User: An arginine near the end of a helix stands out at this site on ribose 1,5-bisphosphate phosphokinase PhnN, from an Alphaproteobacteria bacterium. The binder is a nanobody, and both chains are numbered sequentially.

Target: MSGALFLIVGPSGAGKDTLIAGARNYLSEGYAFPRRTITRPVQSGGEDHIAANVAAFEAQERAGAFALSWRAHGVAYGIPTNIVEYLANGTHVVINVSRTVVADAKARFAPTRVILVTASPTVLRERLQARGREAPDGIDERLNRAQPVTADAVVVNDGALEPAVEAFVTALKG

Starting nanobody: EVQLVESGGGVVQPGGSLRLSCVASRIIARSFFMAWYRQTPGNQRDWLATINYDGVPLYADSVKGRFTVSRDNAKNTVYLQMNSLRPEDTALYYCRDLSRNYWGQGTLVTVSS

Modelled complex:
């Protein structure tokens, strides 16, 4: 049987990477959590991605190394093409993507499910300020308002981490 | 509903070759990923190869070097060239549209003296 592609979307500060890391502890069998390739250096406390400069990224993209790729805010993102093998062999794949990618991903893969991870604006602002950043990226807010996405499940990450991880794992199980 | 129709199966001697075809009869024009699988009785379908829209293939280790997948997008057709066939390649061979999660009905390949 085929694996499902789970697209994890949501605003900056919603805790998507934290929920994904928590789910990996619960769902190691039958689920894959691939790392993204990004044209920005790996930063402490952030996502554990594979860094590439722009020229290397573009070369990989031309060679078919990515199953999905996109640009946002001058940064390029790629999902490794090995997810095709996982999905073909019945392994579910969980990836963090921009909302702008959802239509393209659905065109390329079935079944595909969208999980929206969110929190209240107050919580989002507090989390971004605690990390020493300014208010949420205005471009993210414009994209969220301009490109609605229909989610198959919504996980609200406003409170304690463990209940949010449990809700997220439940959504991944279906 | 999209239908996928496999053809080209048959009986062949060990060491022989066959070319399988998979034609989409009611396809939406953008099937990004097409795949070949095979199945022996009582077992799950085994993935063999995938090909993206631009013709870039991926192969399972079990068939790498012996099987070649290709596609002709103008004809909505995917091919599996099977060389150096062995008795253990005897199976029902399926085409799959990964983008739409559709399966063909299968075509039987028998490798026998």
């Amino acid at each position: 049987m085929s694996g499902a592609l789970f697209l994890i979307v949501g605003p900056s500060g919603a805790g998507k990477d934290t929920l994904i890391a928590g789910a990996r502890n619960y769902l190691s069998e039958g689920y894959a959590f691939p790392r993204r390739t990004i044209t920005r250096p790996v930063q402490s406390g952030g996502e554990d991605h594979i860094a590439a400069n722009v020229a290397a990224f573009e070369a990989q993209e031309r060679a078919g190394a990515f199953a999905l790729s996109w640009r946002a805010h001058g940064v390029a993102y790629g999902i490794p093409t090995n997810i095709v093998e996982y999905l073909a062999n019945g392994t579910h794949v969980v990836i963090n993507v921009s909302r702008t990618v959802v239509a393209d991903a659905k065109a390329r893969f079935a079944p595909t499910r969208v999980i929206l991870v969110t929190a209240s604006p107050t919580v989002l602002r507090e989390r971004l300020q605690a990390r020493g950043r300014e208010a949420p990226d205005g471009i993210d807010e414009r994209l969220n308002r301009a490109q609605p996405v229909t989610a198959d499940a919504v996980v609200v990450n406003d409170g304690a981490l463990e209940p949010a991880v449990e809700a997220f794992v439940t959504a991944l199980k279906g | 509903e999209v239908q996928l129709v496999e053809s080209g199966g048959g009986v062949v001697q060990p060491g022989g070759s066959l070319r399988l075809s998979c034609v989409a009869s009611r396809i939406i024009a953008r099937s990004f990923f097409m795949a070949w699988y095979r199945q022996t009785p009582g077992n799950q379908r085994d993935w063999l190869a995938t090909i993206n829209y631009d013709g870039v293939p991926l192969y399972a280790d079990s068939v790498k070097g012996r099987f070649t997948v290709s596609r002709d997008n103008a004809k909505n057709t995917v091919y599996l060239q099977m060389n150096s066939l062995r008795p253990e390649d005897t199976a029902l061979y399926y085409c799959r549209d990964l983008s739409r999660n559709y399966w063909g009905q299968g075509t039987l390949v028998t490798v026998s003296s």

What surrounds that arginine?

Advisor: The target's Arg108 adjoins Phe109 and Ala110 in a loop, and the site also includes helical Val84, Glu85 and Ala88. Every structure and outcome here comes from prediction, with no binding measured.

User: The first candidate has tyrosine in place of Phe32, tyrosine in place of Phe33 and glutamine in place of Gly55. In CDR1, Phe32 lies against the target's Arg108, and Phe33 against Val84 and Phe109; Gly55 in CDR2 has no steady contact. I claim this binds better than the start. Agree or disagree?

Advisor: Agree, it is predicted to bind far better and becomes the current lead. Both tyrosines keep the old contacts, Tyr33 also reaches Arg108, and the binder's Leu58 now meets Val84. Gln55 makes no lasting contact. Hydroxyl-bearing rings plausibly suit a partly greasy, partly charged surface, though no edit can be credited alone.

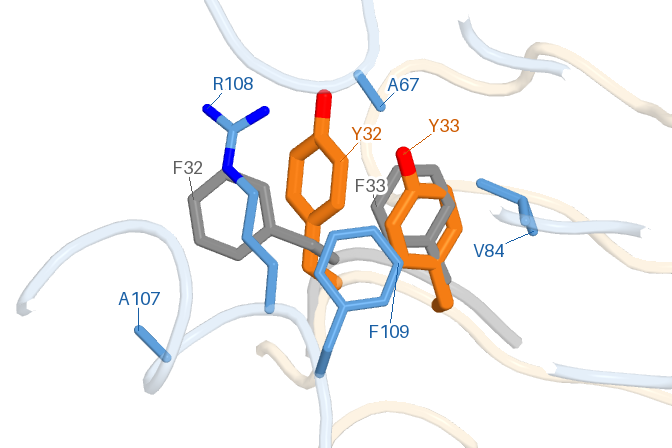
Tyrosines in place of Phe32 and Phe33 near the target's Val84, Arg108 and Phe109, with old side chains gray, new ones orange and target residues blue. In every panel, a dashed line is a polar contact in that particular model; the discussion ignores those that don't recur across predictions.

User: Take asparagine in place of Asp54, a CDR2 residue without a steady partner, and methionine in place of Leu98, which rests on the target's Ala88 from CDR3. Is this a stronger binder?

Advisor: Yes, the prediction is stronger, and both edits join the current lead. Met98 touches Leu87 as well as Ala88, and its backbone hydrogen-bonds with that of Ala110. Its flexible chain may fit this nonpolar patch better, although Asn54 could contribute without touching the target.

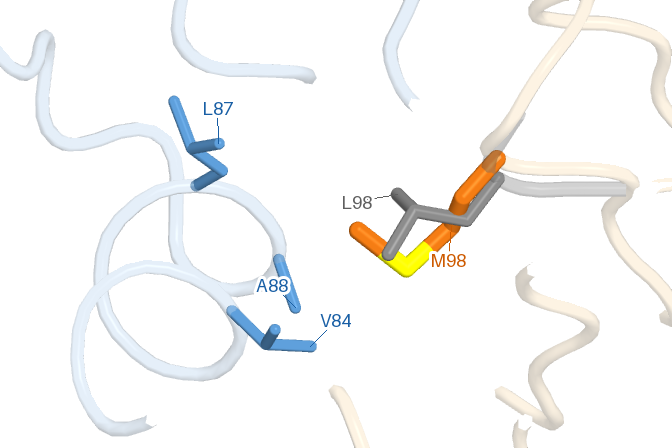
Methionine in place of Leu98, beside the target's Val84, Leu87 and Ala88.

User: Say we put phenylalanine in place of Thr50 and alanine in place of Arg96. Thr50 in CDR2 touches the target's Val84, and Arg96 in CDR3 touches Ser2. Gain, loss or no real change?

Advisor: A large predicted loss, so the current lead stays. The candidate has no reliable docking position. A ring may crowd the space beside Val84, or alanine may be too short to replace arginine.

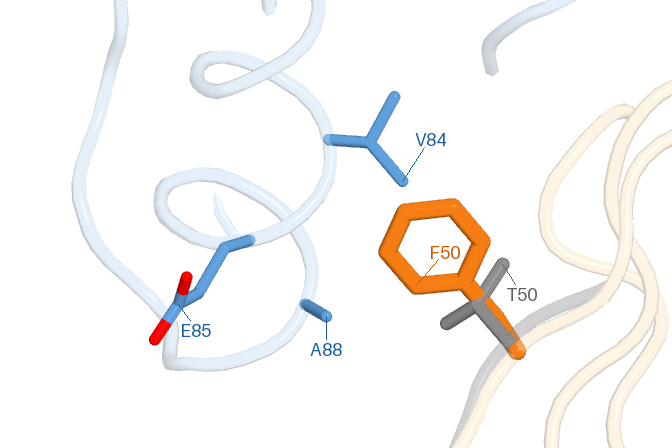
Phenylalanine in place of Thr50, laid onto the current lead's pose near the target's Val84, Glu85 and Ala88.

User: Consider asparagine in place of Tyr32, which leans on the target's Arg108, and glutamate in place of Leu58, a CDR2 contact with Val84. My claim is that binding improves. Do you agree?

Advisor: I disagree; computed binding is far worse, and neither edit is kept. The binding geometry becomes uncertain. Losing a ring against arginine and putting a charge beside valine could each be costly.

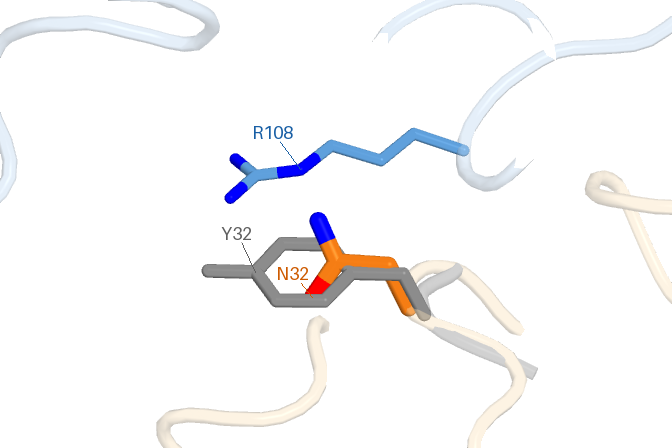
Asparagine in place of Tyr32, overlaid on the current lead's pose by the target's Arg108.

User: Met98 touches the target's Leu87 and Ala88 and bonds to Ala110 through its backbone. Does valine in place of Met98 make a stronger binder?

Advisor: No, it is predicted to be much weaker, so methionine stays. Val98 retains the backbone bond but loses Leu87 and Ala88. New hydrogen bonds from the binder's Arg96 and Ser99 to the backbones of Ala110 and Ala107 do not compensate. Valine probably lacks the reach that leucine and methionine have.

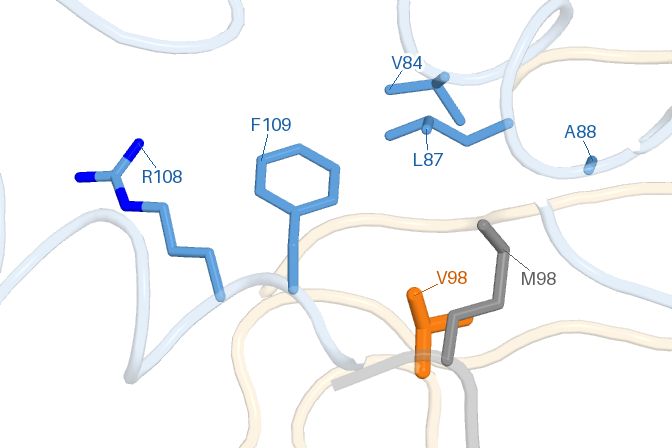
Valine in place of Met98, among the target's Val84, Leu87, Ala88, Arg108 and Phe109.

User: Suppose we use phenylalanine in place of Ala29, a CDR1 residue with no regular target contact. Gain, loss or little change?

Advisor: A large loss in the prediction, and alanine is retained. No dependable pose emerges. The contacts do not explain this, though a bulky ring might disturb the loop carrying the binder's Tyr32 and Tyr33.

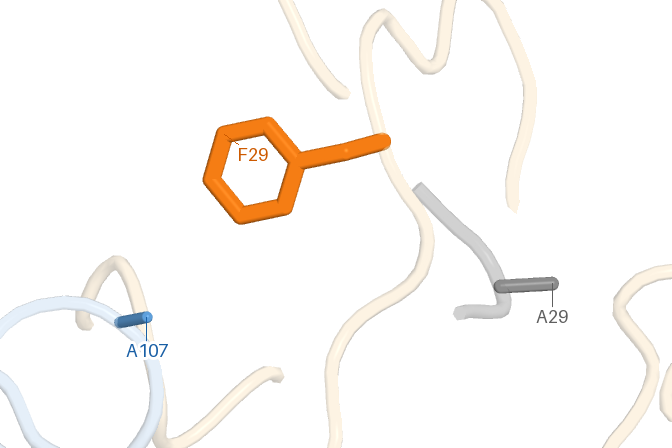
Phenylalanine in place of Ala29, superimposed on the current lead's pose near the target's Ala107.

User: Now take arginine in place of Tyr32 and asparagine in place of Leu58, whose target partners are Arg108 and Val84 respectively. I say this beats the current lead. Agree?

Advisor: Disagree; it is expected to bind far worse and is set aside. Its placement on the target is unresolved. Arg32 might repel Arg108, while asparagine offers valine little nonpolar surface.

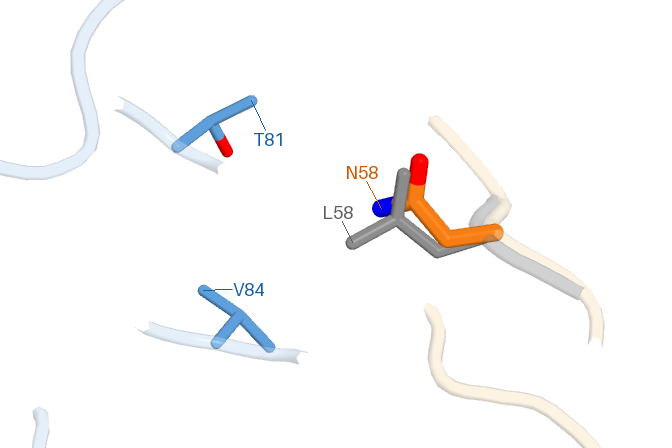
Asparagine in place of Leu58, laid onto the current lead's pose beside the target's Thr81 and Val84.

User: Another candidate has aspartate in place of Tyr33, asparagine in place of Thr50 and serine in place of Arg96. On the target, Tyr33 spans Val84, Arg108 and Phe109, Thr50 meets Val84, and Arg96 meets Ser2. Is it stronger?

Advisor: No, modelled binding is far weaker, with no trustworthy pose, and the current lead stands. Stripping the aromatic ring from Val84 and Phe109 is a plausible cause, but the other edits may matter too.

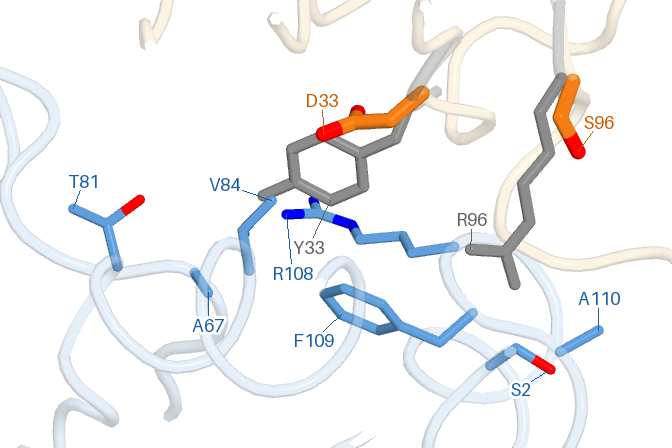
Aspartate in place of Tyr33 and serine in place of Arg96, overlaid on the current lead's pose near the target's Ser2, Val84, Arg108 and Phe109.

User: Say we introduce aspartate in place of Tyr32, asparagine in place of Leu58 and lysine in place of Ser99. Tyr32 touches the target's Arg108 and Leu58 touches Val84; Ser99 in CDR3 touches Arg108 and hydrogen-bonds to its backbone. Gain, loss or neither?

Advisor: A large computed loss, so none carries forward. The complex cannot be placed with confidence. Aspartate could in principle pair with Arg108, but that may not offset losing the ring and the leucine, and lysine could crowd or repel the arginine.

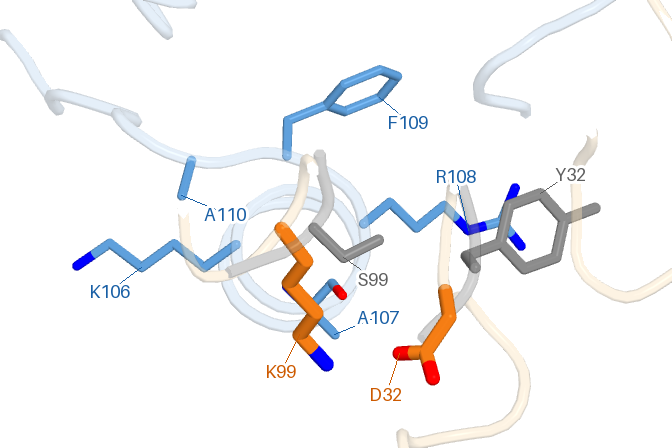
Lysine in place of Ser99 and aspartate in place of Tyr32, superimposed on the current lead's pose around the target's Ala107, Arg108 and Phe109.

User: Consider tyrosine in place of Leu58, histidine in place of Arg96 and arginine in place of Asn101 in CDR3. The old residues touch the target's Val84, Ser2 and Ala110 respectively. I claim better binding. Agree or disagree?

Advisor: Disagree; the prediction is far worse, and the current lead is unchanged. No convincing arrangement appears. Tyrosine may be too bulky beside Val84, or histidine too short for Ser2, but the effects cannot be separated.

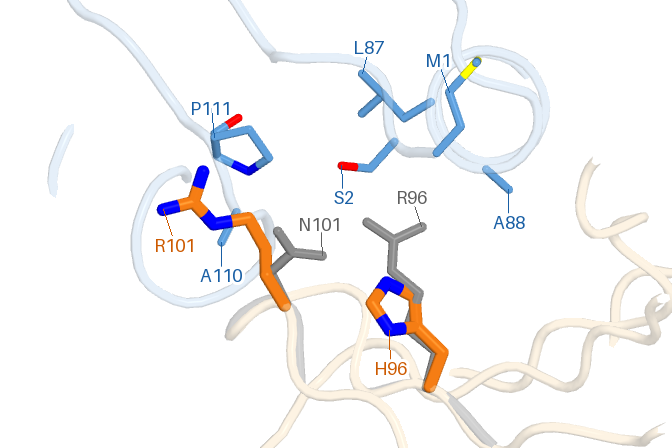
Arginine in place of Asn101 and histidine in place of Arg96, laid onto the current lead's pose near the target's Ser2, Ala88 and Ala110.

User: What about tyrosine in place of Leu58 with tryptophan in place of Arg100? Leu58 sits against the target's Val84, while Arg100 in CDR3 only grazes Ala110. Is that stronger?

Advisor: No, it is predicted to be much weaker and is dropped. Again the pose is uncertain. Both candidates with Tyr58 fare poorly, which suggests a poor fit, though tryptophan could be disruptive itself.

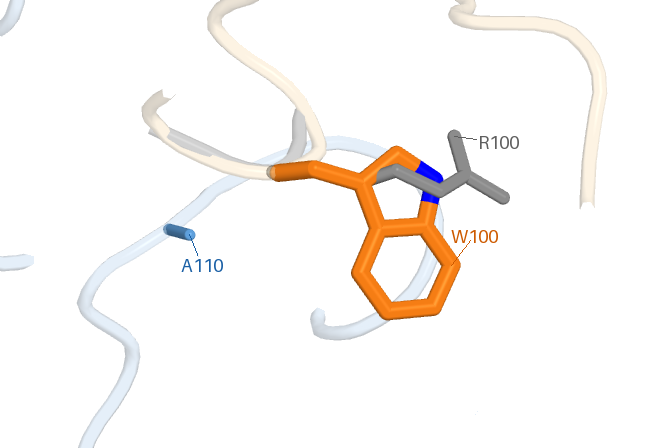
Tryptophan in place of Arg100, overlaid on the current lead's pose beside the target's Ala110.

User: Suppose we put serine in place of Asn52 and leucine in place of Tyr53. Neither CDR2 residue has a steady target contact. Gain, loss or no real change?

Advisor: A predicted gain, making this the current lead. Neither new residue settles against the target, so contacts do not explain it. An effect on loop shape is possible.

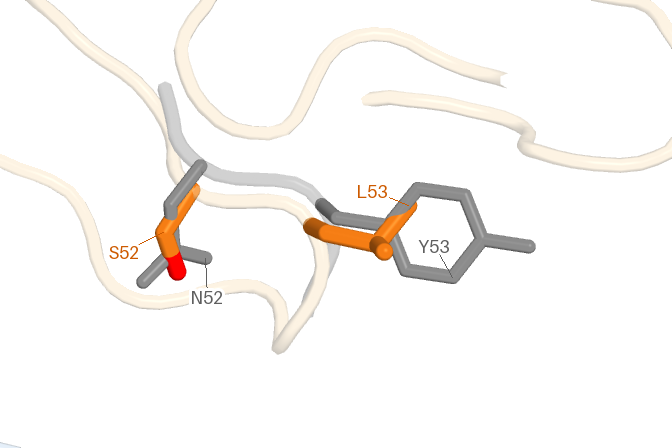
Serine in place of Asn52 and leucine in place of Tyr53, with no target residue close enough to be drawn.

User: Ser99 touches the target's Arg108 and hydrogen-bonds to its backbone. I claim glycine in place of Ser99 binds better. Do you agree?

Advisor: I agree; computed binding improves, and glycine enters the current lead. Gly99 bonds to Arg108 backbone to backbone. The binder's Arg96 gains a hydrogen bond to the Ala110 backbone and Met98 reaches Phe109, while Asn101 eases away from Ala110. Removing the side chain probably lets CDR3 settle against the target's main chain.

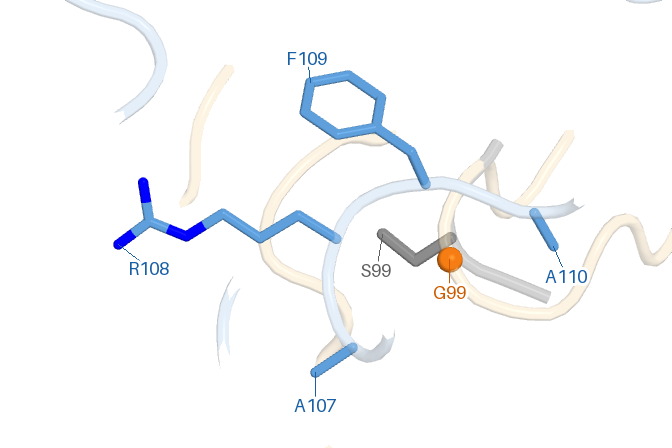
Glycine in place of Ser99, alongside the target's Ala107, Arg108, Phe109 and Ala110.

User: Take aspartate in place of Leu58, which contacts the target's Val84, and aspartate in place of Asn101, which just brushes Ala110. Is this a stronger binder?

Advisor: No, it is expected to be far weaker, so neither edit stays. The pose shifts, with Asp58 close to the target's negatively charged Glu85 and Asp101 still only brushing Ala110. Trading a nonpolar contact for repulsion is the likely problem, though Asp58 is not tested alone.

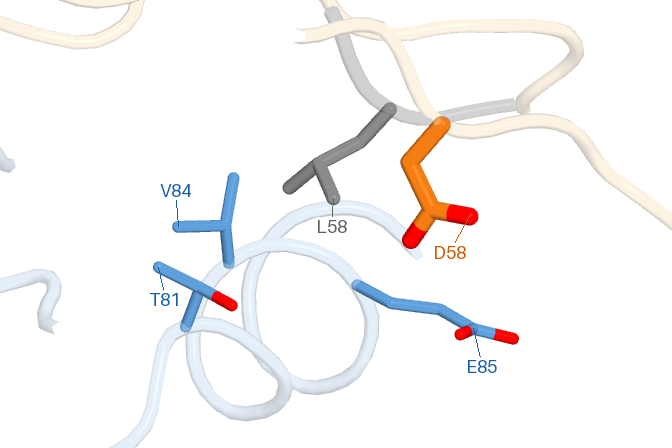
Aspartate in place of Leu58, near the target's Thr81, Val84 and Glu85.

User: Say we engineer tryptophan in place of Tyr32 and glutamate in place of Tyr33. Both tyrosines touch the target's Arg108, and Tyr33 also covers Val84 and Phe109. Gain, loss or no real change?

Advisor: A large modelled loss, leaving the current lead intact. No reliable pose is found. As with aspartate, an acid at position 33 probably suits Val84 and Phe109 poorly; tryptophan's own effect is unknown.

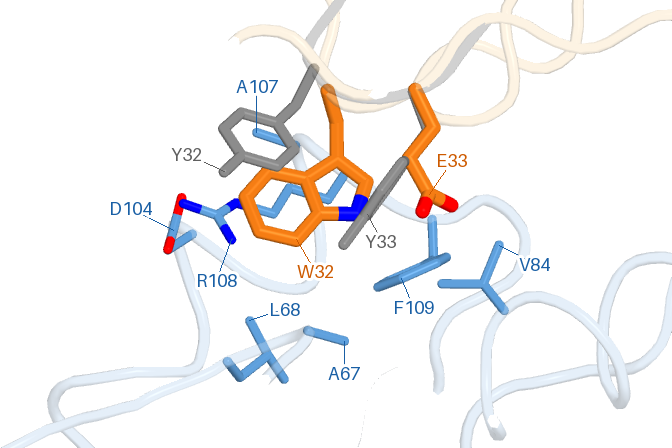
Glutamate in place of Tyr33 and tryptophan in place of Tyr32, laid onto the current lead's pose near the target's Val84, Arg108 and Phe109.

User: Which design is best overall?

Advisor: The one carrying Tyr32, Tyr33, Ser52, Leu53, Asn54, Gln55, Met98 and Gly99. It is predicted to bind far better than the start, with a confidently modelled interface.

Final nanobody: EVQLVESGGGVVQPGGSLRLSCVASRIIARSYYMAWYRQTPGNQRDWLATISLNQVPLYADSVKGRFTVSRDNAKNTVYLQMNSLRPEDTALYYCRDMGRNYWGQGTLVTVSS

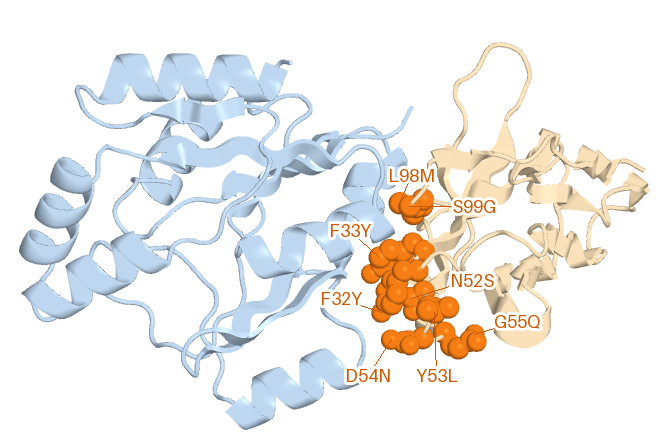
The whole final complex, with the target pale blue, the binder pale orange and side chains that differ from the start as orange spheres.

User: What does this target want from a binder?

Advisor: The predictions favor aromatic and nonpolar cover over the target's Val84, Arg108 and Phe109. On the binder, that means tyrosines at 32 and 33, compact Thr50 and nonpolar Leu58 beside Val84, and a long, flexible Met98, which ends up against Val84 and Phe109. The unedited framework residues Tyr37 and Trp47 lie against the target's Ala88, with Tyr37 bonding to its backbone and Trp47 also touching Glu85.

They also favor CDR3 hydrogen bonds: Met98 and a tiny Gly99 pair with the backbones of the target's Ala110 and Arg108, while Arg96 reaches Ser2 and the Ala110 backbone.

The clearest things to avoid on the binder are short, branched valine at 98 and bulky phenylalanine at 29, each tested alone. With less certainty, since the edits come in groups, the predictions disfavor small polar or charged replacements for the CDR1 tyrosines, shortening Arg96, and polar or bulky residues at 58, especially an acid near the target's Glu85.